Designing a nanobody against ClpS

This site posed a problem of mixed chemistry: helices bearing methionines and other greasy side chains lay beside a polar, acidic loop, and a binder had to bury the former without stranding the hydrogen-bonding groups of the latter. The target was the ATP-dependent Clp protease adapter protein ClpS from Campylobacterota. All structures and outcomes here were computed, and none was measured in a lab.

Target sequence: MSNEIEIELNEDLEVEEPKKYNVFLLNDDYSTMDFVIDVLVKVFRKTNSEAETIMLNIHNNGKGLCGVYSFEIASTKVAQVKTMSREKGFPLKAVMEEE

Starting nanobody: QVQLVESGGGLVQAGGSLRLSCAASRRTTRFFAMAWFRQAPGKEREFVAKILSVGGETTYGDSVKGRFTISRDNAEYLVYLQMDSLKPEDTAVYYCAATTGLGNLDTEEGYQYWGQGTQVTVSS

Predicted complex (target, then binder):
């Protein structure tokens, strides 16, 4: 069969790009700077400098963007924050939103 | 244990200036914010100004904006409040405060560490 048939088949295929999700950390009245930095470094793999910038966004805007991920990875990051927060006794929360 | 010590208070005529200082102990927990509050006789403690340890961002209460300046030196252990164009209404005990937390920083509830206060009296 010709390349024209393969090209038409590929042209008829619409490949939907995977949806991406923003993951934010939310401000609260009790979580400390050191704990928030620890989460940003360990869960989101931020440098200390990046973590400080995100922390300022959390303080100033009520939330800070921590990363953009596939649904499965974003869900895992949200769960990891919940686990760390529970273990350390802080109310820090992460949320995810479609990009 | 963290200790905060204020200094620089005193008596000044209206229109004058004072500079308050706050020293934190060298063995302090790393603070996210340091602030000044004040309390006039018979009133609740009022937010005056804050400065963040990251980025150096400052915030002022409406009654002092444009007249007061909060600053800190490079060592992080000293915070200042430059008070210009003082009014009799600025008469109060001024308190230095500090916190490790990120929220509630324009109210006294957001701060865990407090100094003893220094009296500022502005005469007409």
């Amino acid at each position: 069969m010709s390349n024209e048939i393969e090209i038409e088949l590929n042209e008829d295929l619409e490949v939907e790009e995977p949806k991406k999700y923003n993951v934010f950390l939310l401000n609260d009245d009790y979580s400390t700077m050191d704990f928030v930095i620890d989460v940003l470094v360990k869960v989101f793999r931020k440098t200390n400098s990046e973590a400080e910038t995100i922390m300022l966004n959390i303080h100033n805007n009520g939330k800070g963007l921590c990363g953009v991920y596939s649904f499965e990875i974003a869900s895992t990051k949200v769960a990891q924050v919940k686990t760390m927060s529970r273990e350390k006794g802080f109310p820090l929360k992460a949320v995810m939103e479609e990009e | 244990q963290v200790q905060l010590v204020e200094s620089g208070g005193g008596l000044v005529q209206a229109g004058g200036s004072l500079r308050l200082s706050c020293a934190a102990s060298r063995r302090t927990t790393r603070f996210f914010a340091m602030a000044w509050f004040r309390q006039a006789p018979g009133k609740e403690r009022e937010f005056v100004a804050k400065i963040l340890s990251v980025g150096g961002e400052t915030t002022y209460g409406d009654s002092v904006k444009g007249r007061f300046t909060i600053s800190r030196d490079n060592a992080e252990y000293l915070v200042y409040l430059q008070m210009d164009s003082l009014k009799p209404e600025d008469t109060a005990v001024y308190y230095c405060a500090a916190t490790t937390g990120l929220g509630n920083l324009d109210t006294e509830e957001g701060y865990q560490y407090w100094g003893q206060g220094t009296q500022v009296t502005v005469s007409s």

Numbering runs sequentially along each chain, without an antibody scheme. Each variant was made from, and compared with, the best design so far, called the current lead.

The first variant put asparagine in place of the binder's Gly55, in CDR2, and did essentially nothing to predicted binding. Glycine had no steady contact, whereas asparagine rested against the target's Leu56. Meanwhile, the binder's Glu57 lost its hydrogen bond to the target's Asn60, so gain and loss may have cancelled. Glycine stayed.

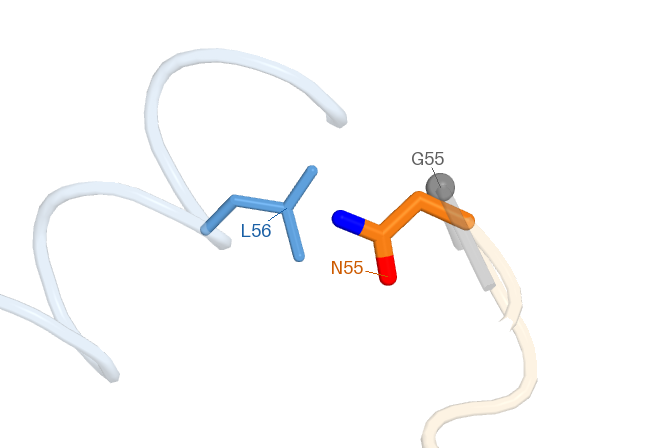
Asparagine in place of Gly55 near the target's Leu56, with the old side chain gray, the new one orange and target residues blue. Throughout, dashed lines are the polar contacts of just the one model drawn; the description keeps to bonds found in a majority of the models.

Next came histidine in place of the binder's Leu102, in CDR3, and predicted affinity worsened sharply. Leucine had nestled against the target's Met33, Met55 and Ile58, with a backbone hydrogen bond to His59. The variant could not be placed reliably, probably because a flat, polar ring suited those greasy surroundings poorly. It was dropped.

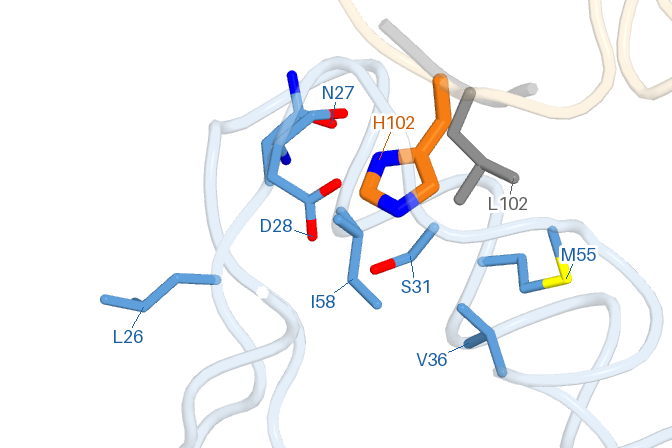
Histidine in place of Leu102, with target residues including Val36, Met55 and Ile58.

The predicted effect of glutamate in place of the binder's Leu52, with asparagine in place of Leu102, was strongly detrimental. The CDR2 leucine had lain against the target's His59, and the CDR3 leucine against the methionine patch. No trustworthy binding arrangement emerged. Both replacements made nonpolar contacts polar, so neither could be blamed alone, and neither was kept.

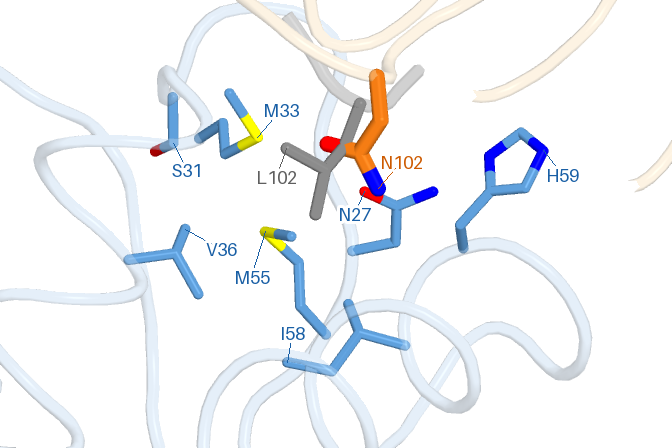
Asparagine in place of Leu102, laid onto the earlier design's pose, with target residues including Met33, Met55 and Ile58.

Glutamine in place of the binder's Phe32, together with leucine in place of Thr100, yielded a much looser predicted binder. The CDR1 phenylalanine had covered the target's Met33, Met55 and His59, while Thr100 in CDR3 had hydrogen-bonded to Met33, backbone to backbone. The variant's placement was uncertain. Losing the aromatic ring was a plausible cause, though the leucine may have contributed, and both were discarded.

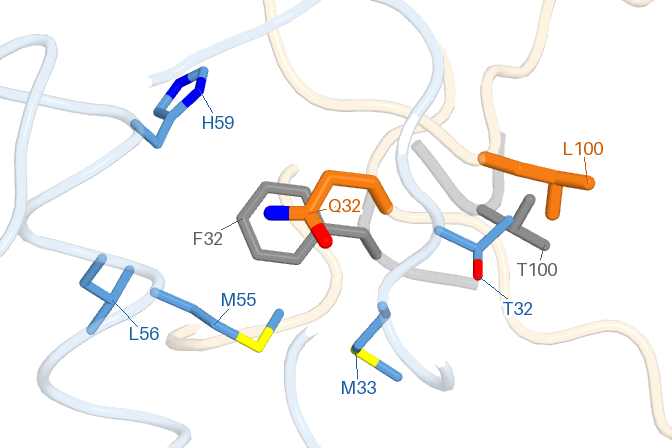
Glutamine in place of Phe32 and leucine in place of Thr100, with the target's Thr32, Met33, Met55 and His59.

The variant with leucine in place of the binder's Val54 and glycine in place of Glu57 showed poorer predicted binding. Valine had touched the target's Glu52 and Leu56, and leucine additionally reached Met33 and Met55, but glycine gave up the hydrogen bond to Asn60. That loss, a more flexible CDR2 or crowding by leucine could each have mattered. The pair was dropped.

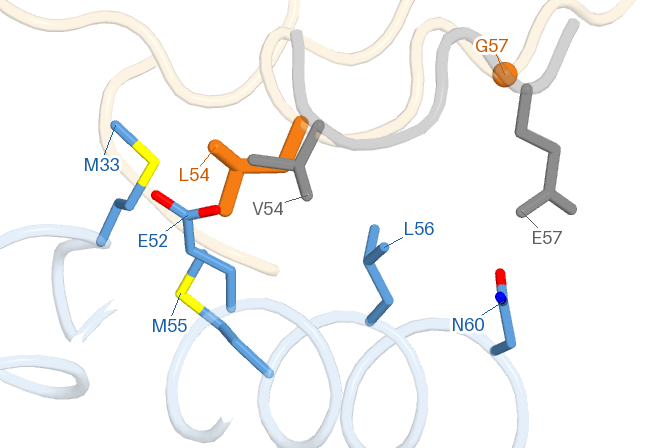
Leucine in place of Val54 and glycine in place of Glu57, with the target's Met33, Glu52, Met55, Leu56 and Asn60.

With lysine in place of the binder's Val54, predicted binding suffered. Although the target's Glu52 offered a nearby negative charge, the model settled on no dependable arrangement. A compact, nonpolar side chain presumably fitted better beside the target's Leu56, and valine stayed.

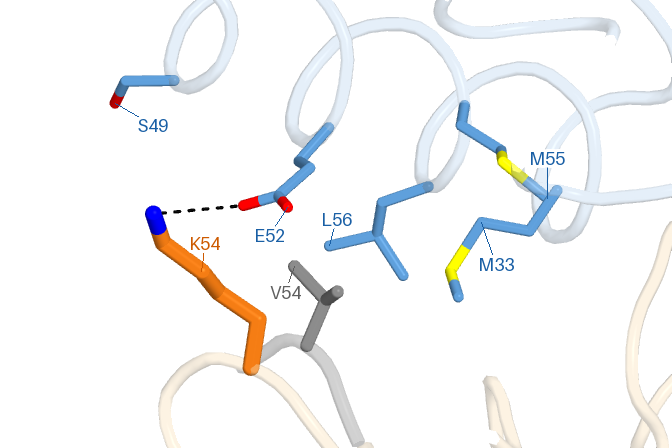
Lysine in place of Val54, with target residues including Glu52, Met55 and Leu56.

What valine in place of the binder's Thr107 did to predicted binding was improve it. Neither side chain at this CDR3 position touched the target steadily. Elsewhere, the binder's Val54 picked up the target's Met55, while Leu102 gained a backbone hydrogen bond to Asn27 and traded contact with Ile58 for Val36. The effect looked indirect, perhaps through loop shape, and this variant became the current lead.

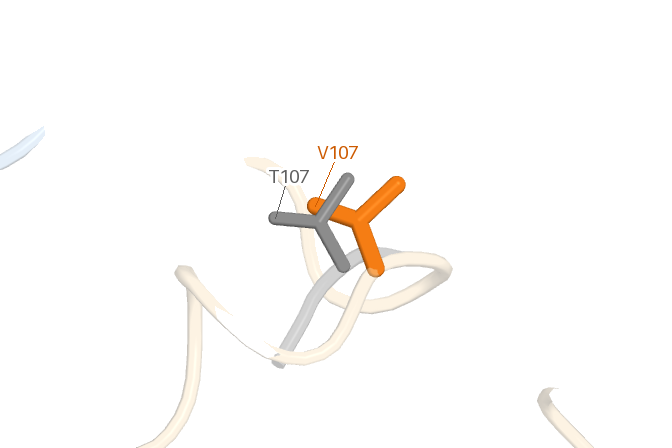
Valine in place of Thr107, with no target residue close enough to be drawn.

Then came histidine in place of the binder's Thr100 and isoleucine in place of Leu102, and predicted affinity improved. Histidine preserved the contact with the target's Thr32 and the backbone bond to Met33. Isoleucine kept leucine's contacts, including a backbone bond to the target's Ser31, and also reached Ile58. The binder's Gly103 gained a backbone hydrogen bond to the target's His59, while Arg30 lost a salt bridge to Asp34. Both replacements were carried forward, with the credit undivided.

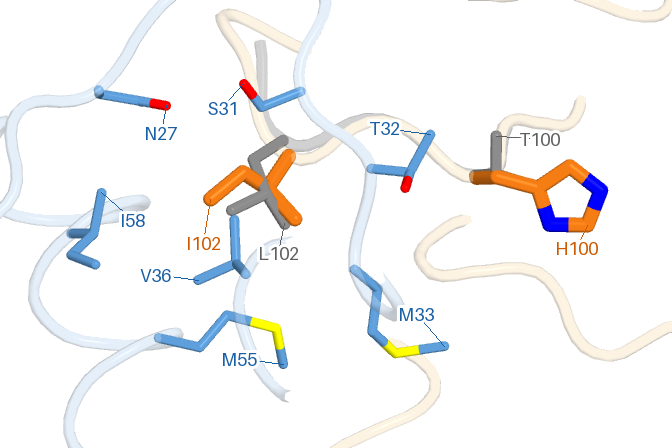
Histidine in place of Thr100 and isoleucine in place of Leu102, with target residues including Thr32, Met33, Val36 and Ile58.

The predicted effect of threonine back in place of the binder's His100 was neutral. Both residues leaned on the target's Thr32 and bonded to Met33 through the backbone, which suggested that the histidine ring added little. The current lead kept histidine.

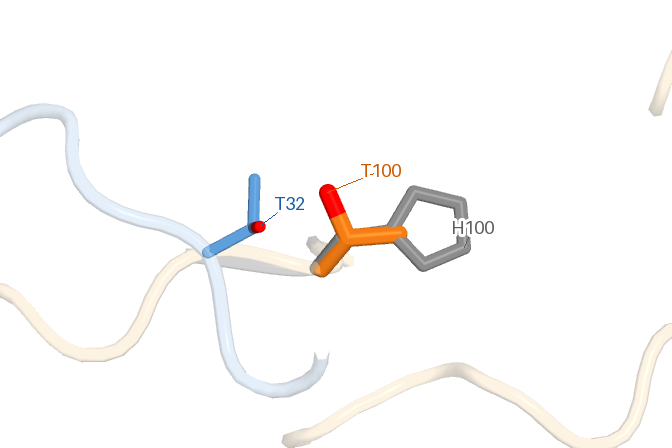
Threonine in place of His100, beside the target's Thr32.

Arginine in place of the binder's Gly103 yielded a far looser predicted binder. Glycine had made a backbone hydrogen bond to the target's His59, and the variant could not be positioned with any certainty. Despite the nearby acidic loop, there may have been no room for a side chain, or CDR3 may have needed glycine's backbone freedom. Glycine stayed.

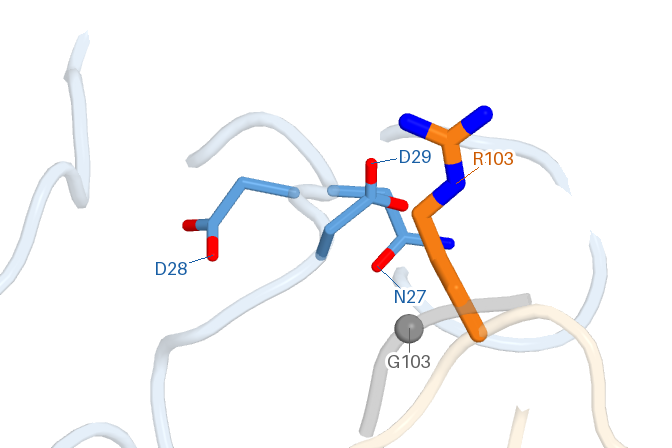
Arginine in place of Gly103, with the target's Asn27, Asp28 and Asp29.

The variant with tyrosine in place of the binder's Phe32 and valine in place of Leu52 showed much poorer predicted binding. Phenylalanine had sat among the target's Met33, Met55, Leu56 and His59, while leucine only grazed the last two. No reliable complex was modelled. Burying a hydroxyl in that patch could have been costly, but valine's share was unknown, and both were dropped.

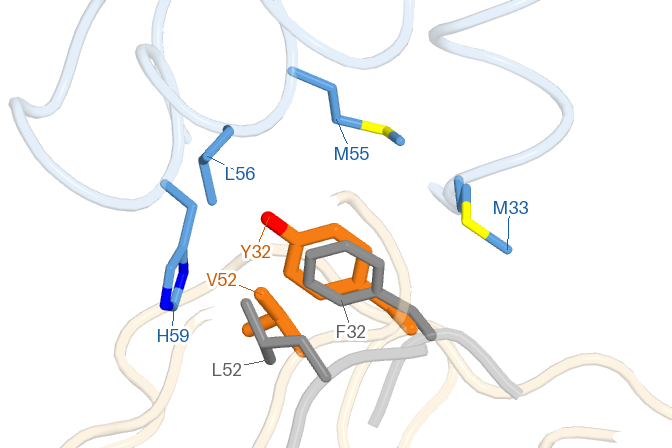
Tyrosine in place of Phe32 and valine in place of Leu52, with the target's Met33, Met55, Leu56 and His59.

With arginine in place of the binder's Gly101, predicted binding improved greatly. Glycine had only brushed the target's Ser31 and Thr32, whereas arginine lay against Tyr30. Its long chain and flat, charged tip were well suited to an aromatic neighbour, which probably outweighed the loss of backbone hydrogen bonds from the binder's Ile102 to the target's Asn27 and from Gly103 to His59. This became the current lead.

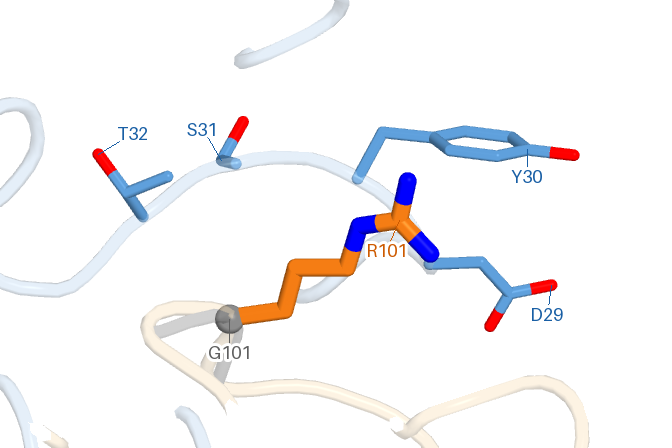
Arginine in place of Gly101, with the target's Asp29, Tyr30, Ser31 and Thr32.

What methionine in place of the binder's Gly103 did to predicted binding was reduce it severely. Glycine had skimmed the target's Asn27, Asp28 and Asp29, while methionine pressed against Asn27, Asp28 and His59. The extra contact may have reflected crowding, and methionine was dropped.

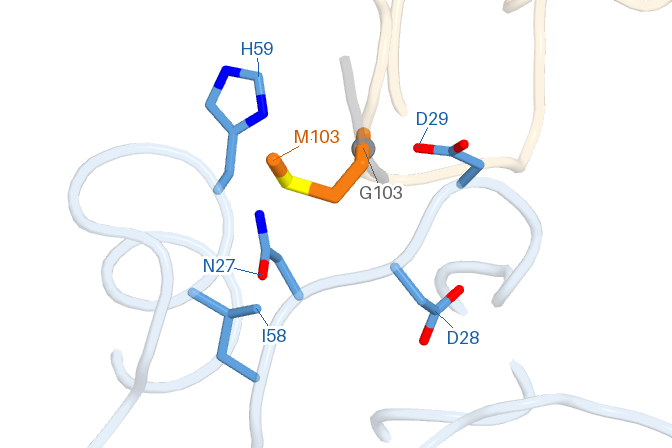
Methionine in place of Gly103, with target residues including Asn27, Asp28 and His59.

Next was leucine back in place of the binder's Ile102, and predicted affinity was maintained. Both isomers touched the target's Met33, Val36, Met55 and Ile58 and made the same backbone bonds. The binder's Gly103 added backbone bonds to the target's Asn27 and Asp28, and Leu52 met His59, without net benefit. Either isomer evidently served in this background, and isoleucine stayed.

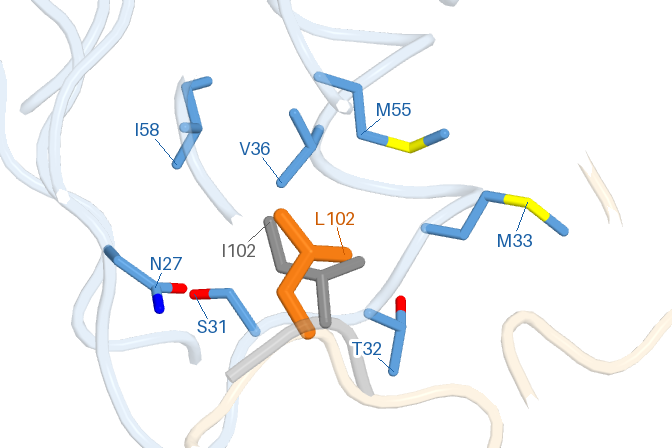
Leucine in place of Ile102, with target residues including Met33, Val36, Met55 and Ile58.

The predicted effect of asparagine in place of the binder's Arg101 was detrimental. Asparagine still touched the target's Tyr30 and even added a hydrogen bond to the backbone of Asp29. Arginine's greater reach, or its positive charge near the acidic loop, was probably worth more, and it was retained.

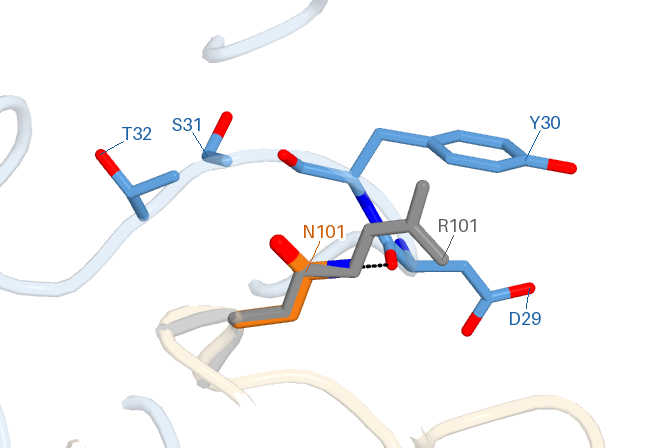
Asparagine in place of Arg101, with target residues including Asp29 and Tyr30.

Valine in place of the binder's Ser53 yielded a binder predicted to be about equivalent to the current lead. This CDR2 serine had only glanced off the target's Met33, and valine made no lasting contact, although the binder's Leu52 settled against the target's His59. The position seemed peripheral, and serine stayed.

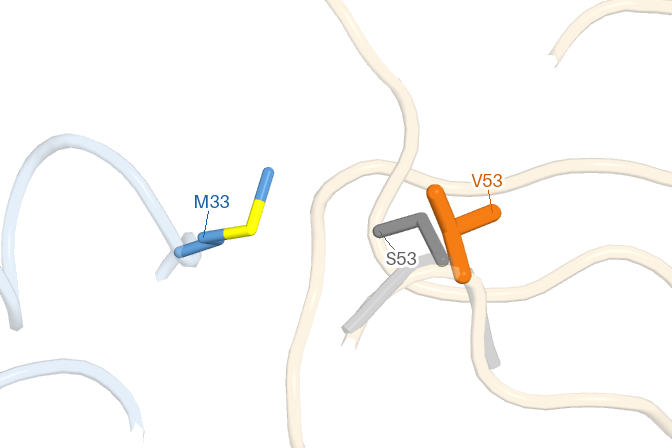
Valine in place of Ser53, near the target's Met33.

The variant with serine in place of the binder's His100 and glutamine in place of Gly103 showed far poorer predicted binding. Serine kept histidine's contacts. Glutamine met the target's Asn27 and Asp28 and hydrogen-bonded to the backbone of Ile58 and His59, and the binder's Asn104 gained a bond to the target's Asp29. However, the binder's Lys50 lost its hydrogen bond to the target's His59, and Ile102 lost touch with Val36. Earlier variants made glutamine the likelier cause, though it was not isolated, and both were dropped.

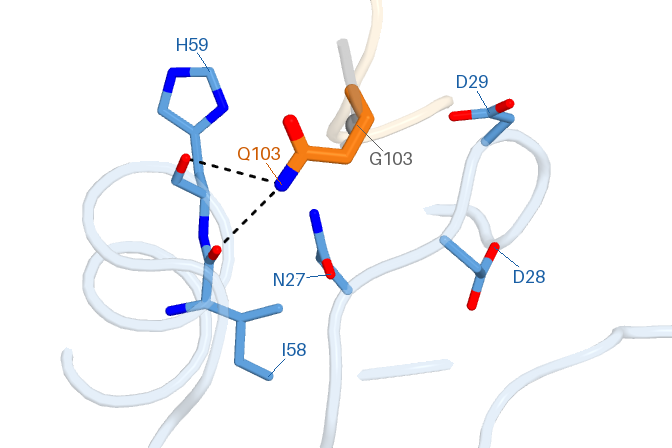
Glutamine in place of Gly103, with target residues including Asn27, Asp28, Ile58 and His59.

With aspartate in place of the binder's Gly103, predicted binding suffered badly. Aspartate touched and hydrogen-bonded to the target's Asn27, and the binder's Leu52 met the target's His59, but Lys50 again lost its bond to that histidine. Positive, nonpolar and negative side chains had each fared poorly here, pointing to space or backbone shape more than charge. Glycine stayed.

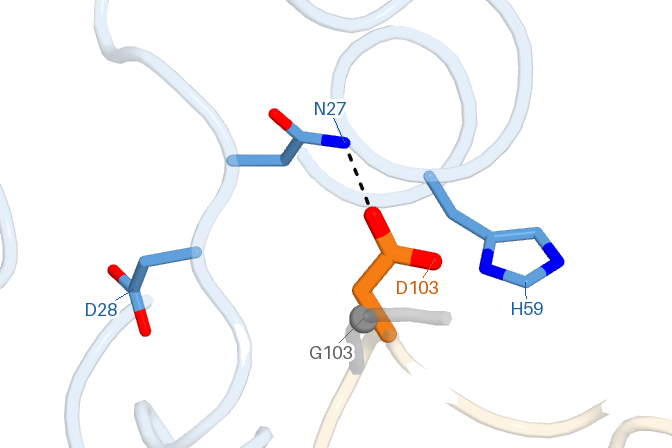
Aspartate in place of Gly103, with the target's Asn27, Asp28 and His59.

What aspartate in place of the binder's Ser53 and threonine in place of Ile102 did to predicted binding was reduce it greatly. Aspartate made no steady contact. Threonine kept the target's Met33 and Met55 and added a hydrogen bond to the backbone of Ser31, but no longer reached Val36 or Ile58. The binder's Gly103 regained its bond to the target's His59. An underfilled hydrophobic pocket was a reasonable explanation, though aspartate could not be cleared, and neither was kept.

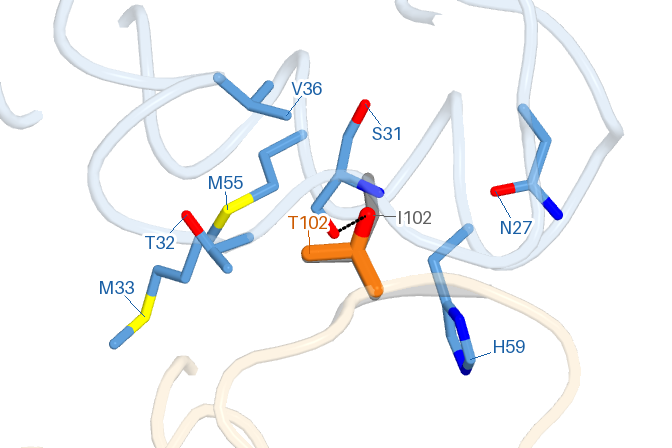
Threonine in place of Ile102, with target residues including Ser31, Met33, Val36 and Met55.

The best design overall was therefore the one carrying His100, Arg101, Ile102 and Val107. It was predicted to bind far better than the start, with a confidently modelled interface.

Final nanobody: QVQLVESGGGLVQAGGSLRLSCAASRRTTRFFAMAWFRQAPGKEREFVAKILSVGGETTYGDSVKGRFTISRDNAEYLVYLQMDSLKPEDTAVYYCAATHRIGNLDVEEGYQYWGQGTQVTVSS

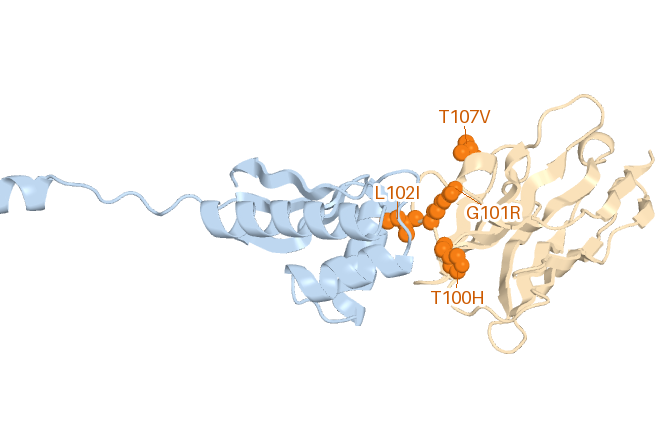
The whole final complex, with the target pale blue, the binder pale orange and the side chains that differ from the start as orange spheres.

For this target, the predictions favored leucine or isoleucine at binder position 102, among the target's Met33, Val36, Met55 and Ile58, with arginine at 101 against Tyr30 and glycine at 103. Binder position 100 supplied a backbone bond to the target's Met33 with either histidine or threonine, and valine at 107 seemed to help indirectly. The binder's Phe32 and Val54 covered the helical face around the target's Met55 and Leu56, supported by Lys50 and Leu105 at His59 and Glu57 at Asn60. The predictions argued against any of the side chains tried at binder position 103, against polar residues at 102 and against lysine at 54. Polar replacements for the binder's Phe32 also looked risky, although they were only tried in pairs.